# Fitting a minibinder to a cupin domain protein

A cysteine wedged between two prolines marks one loop of our target, a bacterial cupin domain protein. A 92-residue minibinder is modelled across this loop and its surroundings. The structures and binding outcomes here all come from computation, and none is measured.

Target: MPKAPAFVVAHLPDLPGTPCPCGTARRAFAEVESFPATVHLTEIAATAKVHYHKTLTETYVVQECDDDAFIELDGQAHPVRPGTAILISPGTRHRAVGKMKVIIFCTPKFDPNDEWFD

Starting binder: NKLKSKMGNLGKKGRKKLEKKERRIQTLAQKLAQLKRTGKDQKHFYKRYGGNPEDFASEEAFKEFKKEYPKGRAANKKLIKKYAKKLKEAKQ

Predicted starting complex, target first:
Amino acid sequence: MPKAPAFVVAHLPDLPGTPCPCGTARRAFAEVESFPATVHLTEIAATAKVHYHKTLTETYVVQECDDDAFIELDGQAHPVRPGTAILISPGTRHRAVGKMKVIIFCTPKFDPNDEWFD
Amino acid sequence: NKLKSKMGNLGKKGRKKLEKKERRIQTLAQKLAQLKRTGKDQKHFYKRYGGNPEDFASEEAFKEFKKEYPKGRAANKKLIKKYAKKLKEAKQ
Repeated sequence: MPKAPAFVVAHLPDLPGTPCPCGTARRAFAEVESFPATVHLTEIAATAKVHYHKTLTETYVVQECDDDAFIELDGQAHPVRPGTAILISPGTRHRAVGKMKVIIFCTPKFDPNDEWFD
Repeated sequence: NKLKSKMGNLGKKGRKKLEKKERRIQTLAQKLAQLKRTGKDQKHFYKRYGGNPEDFASEEAFKEFKKEYPKGRAANKKLIKKYAKKLKEAKQ
């Protein structure tokens, strides 16, 4: 089994973007087999459909956002500002509304197949 | 274990140089692995969503996604080539 590296450094803005329904995501540490999570910088530019995850837990930390931006959580609008942190458990229906840049900690590791719609 | 044997025969300055080389190789390999995984994710998302406009909130969002995919792929392929070359050179 390969040894866990002592450290891995990533500068998220320098990663090539992965287009997704709501904008662009830049994901680090998915390739680090020993690490049970991923860290993302997600740039939200378009409103997405409300979705949920069956296994993933996402923790958002808002870095930048428009003044009227919010995160919709189980049908409730929650205004955000830089520094807002939101823990989103599996099953919680959610979407970002308005432009924002969000750091997302995803546990377990991000799985692109774990995105579900009502 | 060629690198460890070399360290045993080197003075203090030579050991620091070899350790710096080893860390550069490790850093480049990690960056390359990260880029390769990014490319896999880009292709997976396109396969998942690229034929499914109904999974987007609007036709405009779907068109933007389709437009951005090839740009992201091109940028990623260029970086993979760059870092693969740097890694090969660092190992020489």

Each variant is made from, and compared with, the best design so far, called the parent.

## Helix 1 and the binder's loop and second helix

L3Y replaces binder Leu3, which has no lasting contact with the target. Is this variant a poorer binder than the parent?

Prediction: No, an equivalent one. Tyr3 also stays out of reach, which probably explains the tie. The parent stays.

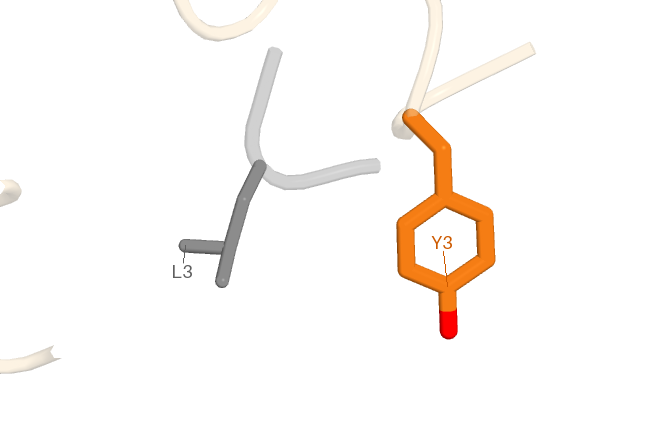
L3Y, with the old side chain in gray overlaid on the new pose and the new one in orange; target residues, blue in these close-ups, are too distant to appear. The close-ups each come from a single predicted structure, whose polar contacts are dashed; the text counts only contacts that most of the models share.

Q34H/F65K replaces binder Gln34, which rests on target Leu15 and Glu31, and binder Phe65, which covers target Pro19 and Cys20. Does it show enhanced affinity?

Prediction: No, greatly diminished. The model cannot place this binder with confidence. A charged lysine may be a poor cover for the nonpolar loop, but either replacement could be responsible.

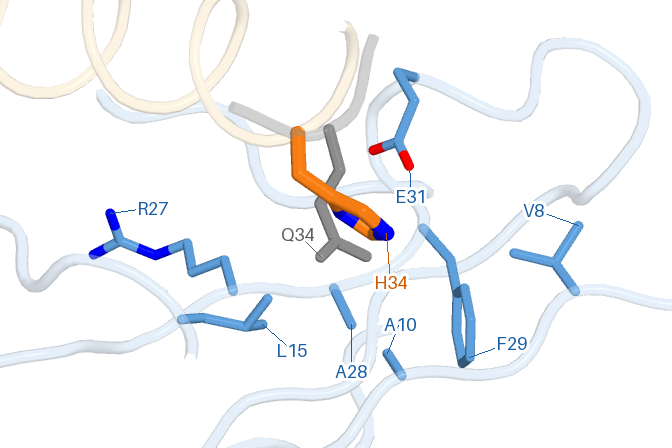
Q34H near target Leu15, Phe29 and Glu31.

F56R/A57S alters the binder's loop, where Phe56 lies on target Pro21 and Ala57 on target Ala48. Would it bind weaker than the parent, or stronger?

Prediction: Much weaker, most likely. Arg56 leaves Pro21, and its backbone hydrogen-bonds to target Lys49. Ser57 touches both Pro21 and Ala48, while binder Gln30 loses a hydrogen bond to the target's Phe7 backbone. A small serine may not make up for an aromatic ring against proline.

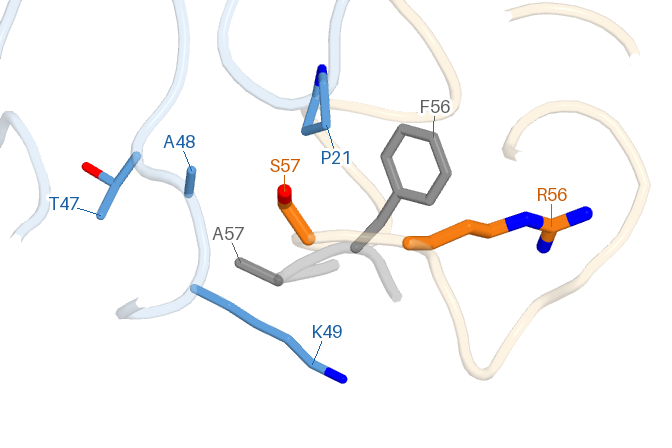
F56R/A57S beside target Pro21, Ala48 and Lys49.

R48K/D55M replaces binder Arg48, which grazes target Glu115 and Phe117, and binder Asp55, which leans on Phe117. Would it be expected to raise or lower binding?

Prediction: Neither. Lys48 hydrogen-bonds to the target's Pro112 backbone and Met55 keeps the Phe117 contact, but binder Gln30 and Arg37 lose hydrogen bonds. Gains and losses may cancel, and the parent stays.

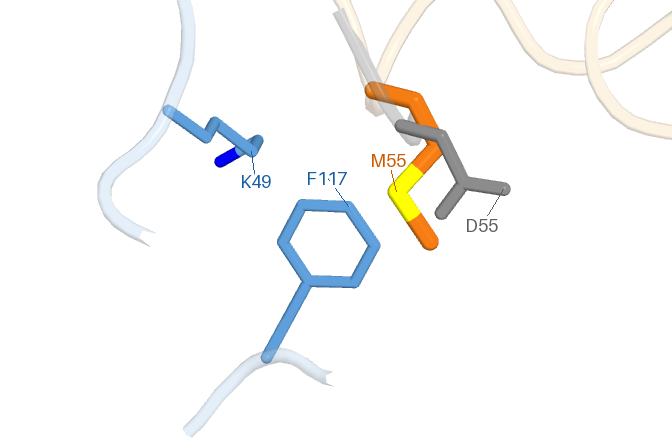
D55M with target Lys49 and Phe117.

R23T/F65Y changes binder Arg23, which lies against target Phe7, and binder Phe65, over target Pro19 and Cys20. Is this a poorer binder?

Prediction: Yes, poorer. Tyr65 keeps both contacts, whereas the short Thr23 no longer holds Phe7. That loss is a plausible cause, though the added hydroxyl at 65 could also cost something.

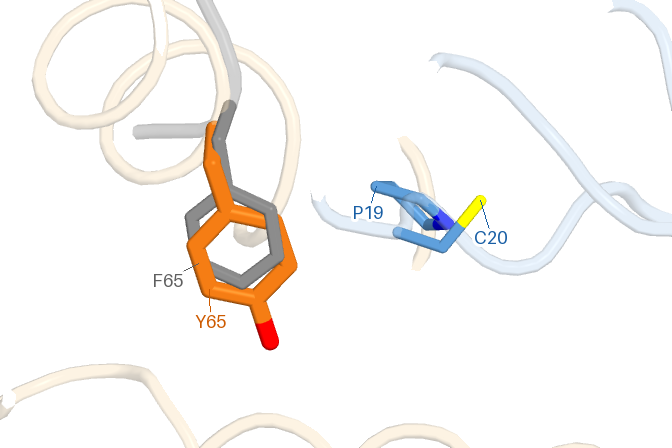
F65Y against target Pro19 and Cys20.

## The middle of helix 1

K31L replaces binder Lys31, which only brushes target Leu15. Does the variant show enhanced affinity?

Prediction: Yes, enhanced. Leu31 hardly touches Leu15 either, but its neighbors rearrange. Binder Gln34 gains hydrogen bonds to the backbone of target Arg27 and Phe29, while binder Gln30 and Arg37 each lose one. The benefit may be indirect, with leucine helping the helix settle differently. This becomes the parent.

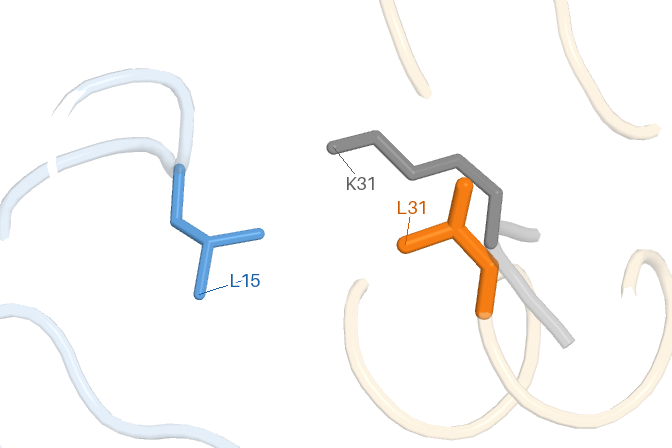
K31L near target Leu15.

L31I/L35V replaces binder Leu31, at the edge of target Leu15, and binder Leu35, which sits on target Pro16. Would it bind weaker or stronger?

Prediction: Weaker, most likely. Val35 still reaches Pro16, but Ile31 has no steady partner and binder Gln34 loses its new hydrogen bonds. Both incoming residues branch at the beta carbon, which suits helices less well and may disturb the fit.

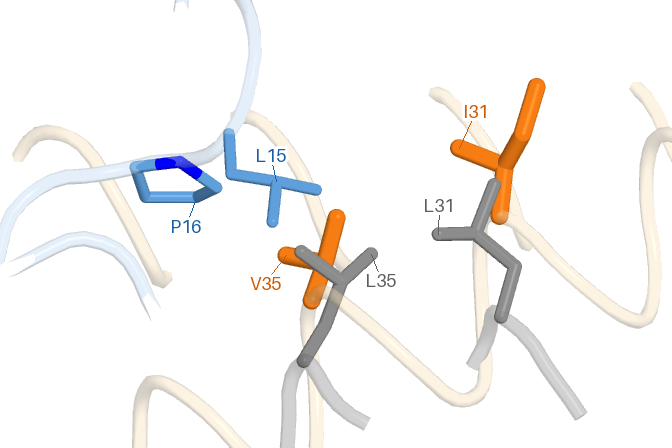
L31I/L35V with target Leu15 and Pro16.

Q34D/R37H replaces two well-connected binder residues. Gln34 hydrogen-bonds to the backbone of target Arg27, Phe29 and Ala30. Arg37 rests on target Ala30, forms a salt bridge with Glu31 and bonds to the Phe110 backbone. Would the pair be expected to raise or lower binding?

Prediction: Raise it, most likely. Asp34 hydrogen-bonds to the backbone of target Phe29, Ala30 and Glu31, and His37 keeps the Ala30 contact and bonds to Glu31. A carboxylate is well suited to a run of backbone NH groups, although this variant cannot divide the credit. Both replacements carry forward.

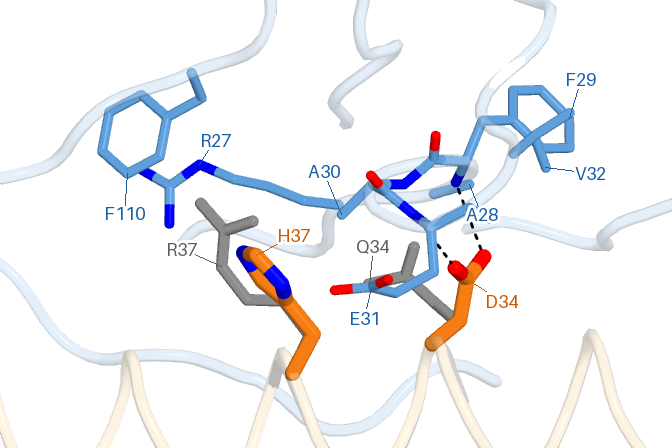
Q34D/R37H beside target Phe29, Ala30, Glu31 and Phe110.

## Around the target's prolines

Y49I replaces binder Tyr49, which lies on target Pro21 and hydrogen-bonds to target Glu115. Is the variant a poorer binder?

Prediction: Yes, far poorer. Ile49 still touches Pro21 but cannot bond to Glu115. Tyrosine's combination of a flat ring and a far-reaching hydroxyl appears to matter here.

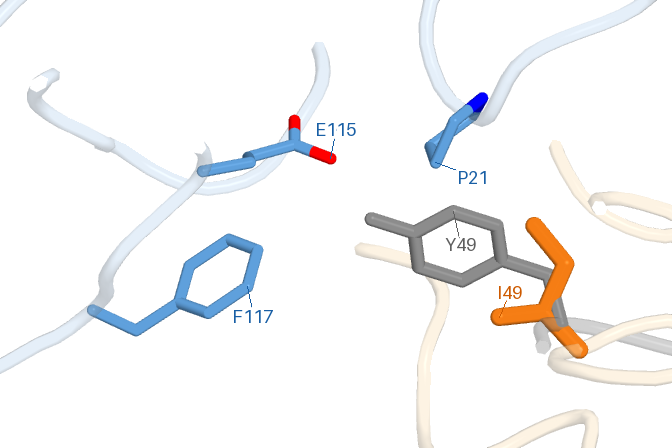
Y49I with target Pro21, Glu115 and Phe117.

Q30I/D41L replaces binder Gln30, which bonds to the target's Glu31 backbone and touches Val32, and binder Asp41, which skims target Thr18, Phe110 and Pro112. Does it show enhanced affinity?

Prediction: Yes, enhanced. Ile30 settles on target Pro5 and Val8, and Leu41 on Phe110 and Pro112, although binder His37 lets go of Glu31. Both replacements put nonpolar side chains against nonpolar surfaces, so either could supply the gain. This is the new parent, in which binder Leu31 also meets target Val8.

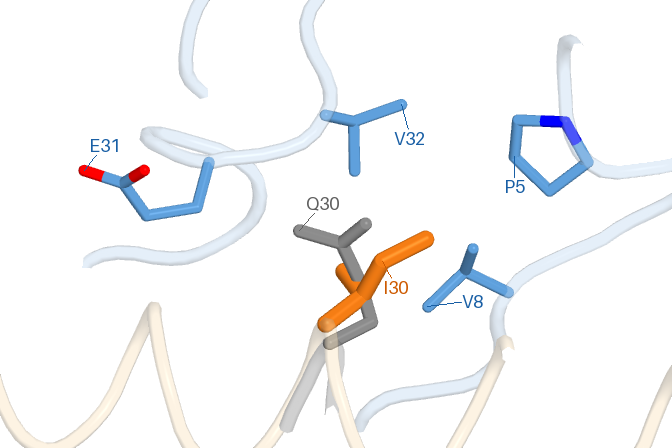
Q30I among target Pro5, Val8, Glu31 and Val32.

## Helix 1 along the target's N-terminal region

D34R/L35I replaces binder Asp34, bonded to the target backbone from Phe29 to Glu31, and binder Leu35, on target Pro16. Would it bind weaker or stronger?

Prediction: Weaker, most likely. Arg34 forms a salt bridge with target Glu31, bonds to the Val9 backbone and touches Ala10, Leu15 and Ala28, while Ile35 slips off Pro16. Arginine's new contacts may not repay the loss of aspartate's hydrogen bonds.

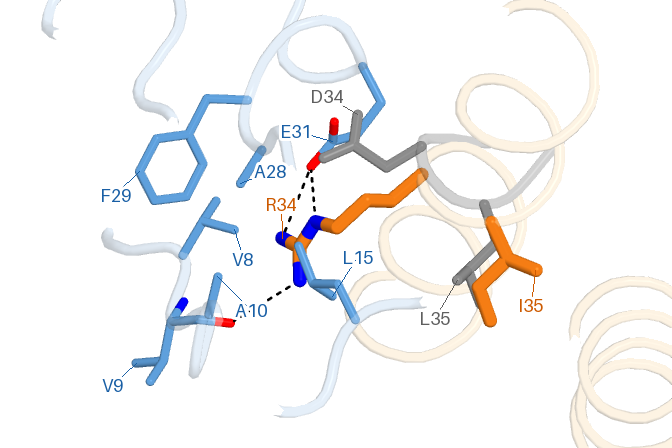
D34R/L35I with target Val9, Leu15, Ala28 and Glu31.

Q26L/L31M changes binder Gln26, which bonds to the target's Lys3 backbone and touches Pro5, and binder Leu31, on target Val8. Would it be expected to raise or lower binding?

Prediction: Neither; binding is likely unchanged. Leu26 trades the hydrogen bond for packing against Lys3 and keeps Pro5, while Met31 just grazes target Val8 and Val9. This edge seems to tolerate some variation. The parent stays.

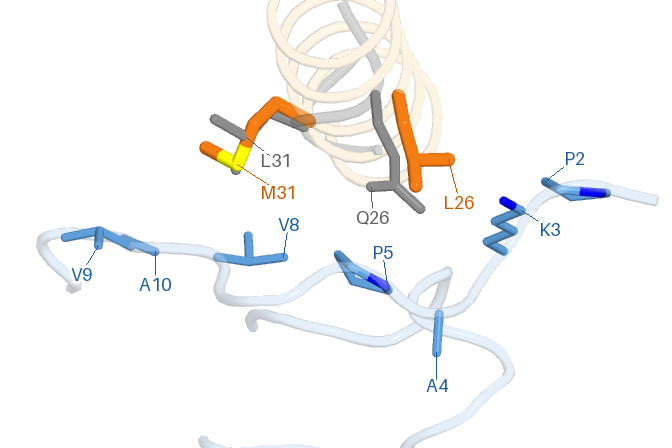
Q26L/L31M near target Lys3, Pro5, Val8 and Val9.

L35A shortens binder Leu35, which rests on target Pro16. Is the variant a poorer binder?

Prediction: No, an equivalent one, so the parent stays. Ala35 loses the contact, which therefore seems dispensable, perhaps because binder Asn76 and Leu79 also cover Pro16. Losing it probably does not explain the D34R/L35I result.

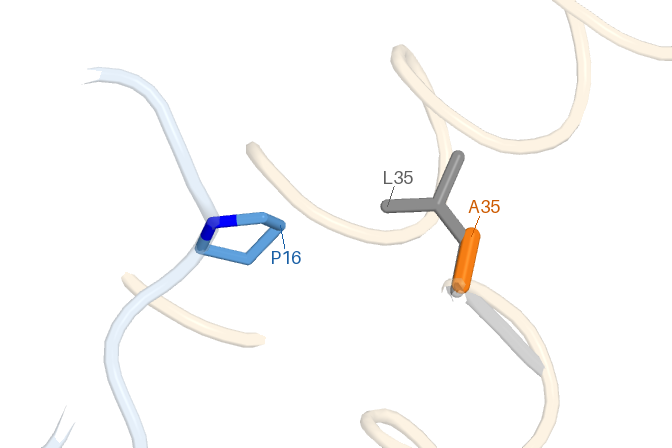
L35A beside target Pro16.

L31F/L35K replaces binder Leu31, against target Val8, and binder Leu35, against target Pro16. Does it show enhanced affinity?

Prediction: No, sharply diminished. No reliable pose emerges, so contacts offer no explanation. The ring at 31 might crowd the interface, or the charge at 35 might be unwelcome.

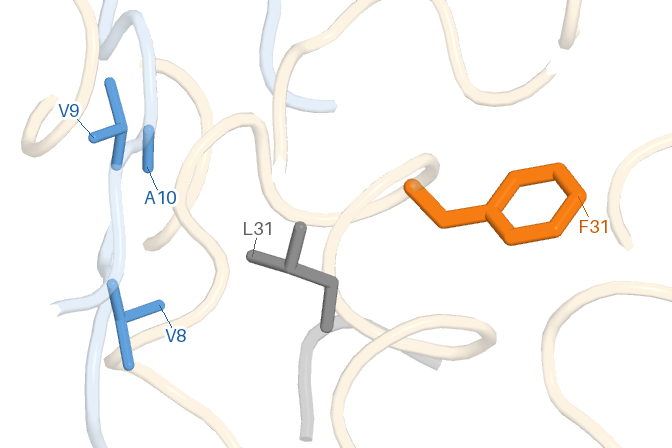
L31F overlaid on the parent's pose, near target Val8, Val9 and Ala10.

I30L/T38E replaces binder Ile30, on target Pro5 and Val8, and binder Thr38, which barely reaches target Pro16, Thr18 and Arg27. Would it bind weaker or stronger?

Prediction: Probably neither; roughly equal. Leu30 touches target Pro5 and Val32, and Glu38 gains a hydrogen bond to Thr18 and a salt bridge with Arg27. Those polar gains may only repay the cost of taking the groups out of water. The parent stays.

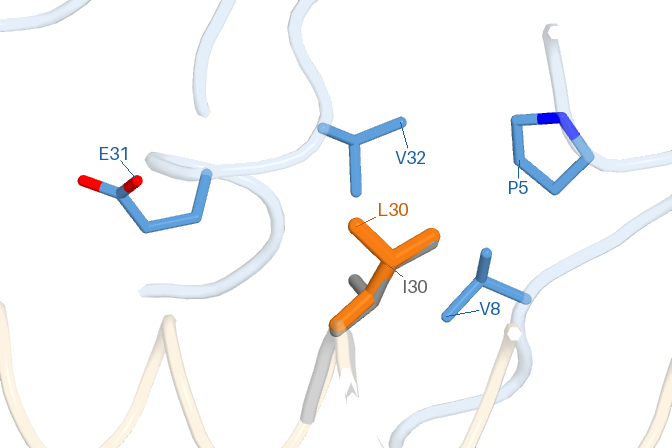
I30L among target Pro5, Val8, Glu31 and Val32.

D34Q restores the starting residue in place of binder Asp34, which bonds to the backbone of target Phe29, Ala30 and Glu31. Would it be expected to raise or lower binding?

Prediction: Lower it, most likely. Gln34 touches target Ala28 but keeps only the Phe29 bond, and binder Leu31 loses target Val8. This single replacement shows that aspartate itself contributes in the model, probably because its short, charged side chain fits this backbone better.

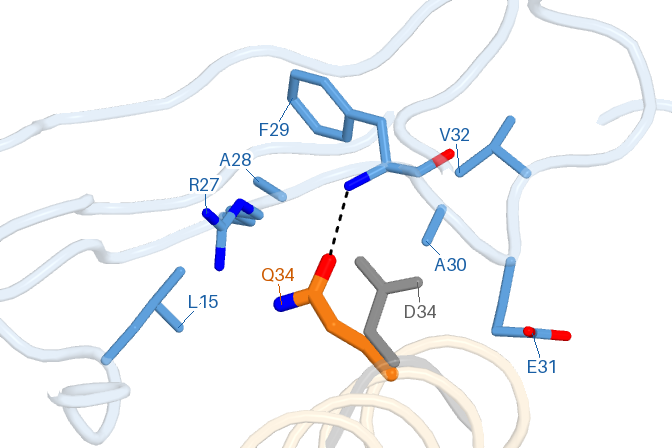
D34Q beside target Ala28, Phe29, Ala30 and Glu31.

## What this target wants

The best design carries Q30I/K31L/Q34D/R37H/D41L. It has a confidently modelled interface and is predicted to bind far better than the starting binder.

Best design: NKLKSKMGNLGKKGRKKLEKKERRIQTLAILLADLKHTGKLQKHFYKRYGGNPEDFASEEAFKEFKKEYPKGRAANKKLIKKYAKKLKEAKQ

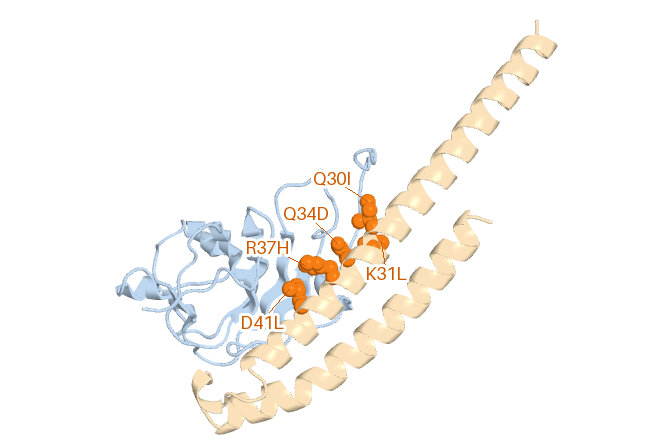
The final complex, with the target pale blue, the binder pale orange and the changed side chains as orange spheres.

The predictions favor two polar anchors on the binder: aspartate at 34, facing the target backbone from Phe29 to Glu31, and tyrosine at 49, spanning target Pro21 and Glu115. They also favor leucine over lysine at binder position 31. Nonpolar side chains at 30 and 41, facing target Pro5/Val8 and Phe110/Pro112, are supported as a pair. His37 arrives together with Asp34, so its own value is unknown.

Binder Phe45, Phe56 and Phe65 cover the target's proline-rich loop and look worth keeping, though Phe45 is never replaced and the others change only in pairs. Binder positions 3 and 35 allow some freedom, accepting tyrosine and alanine respectively.

The predictions argue against isoleucine at 49 and a return to glutamine at 34. More tentatively, they discourage histidine or arginine at 34, positive charges in place of the binder's loop-covering rings, and beta-branched, aromatic or charged residues at 31 and 35. An added salt bridge is no guarantee of better predicted binding here.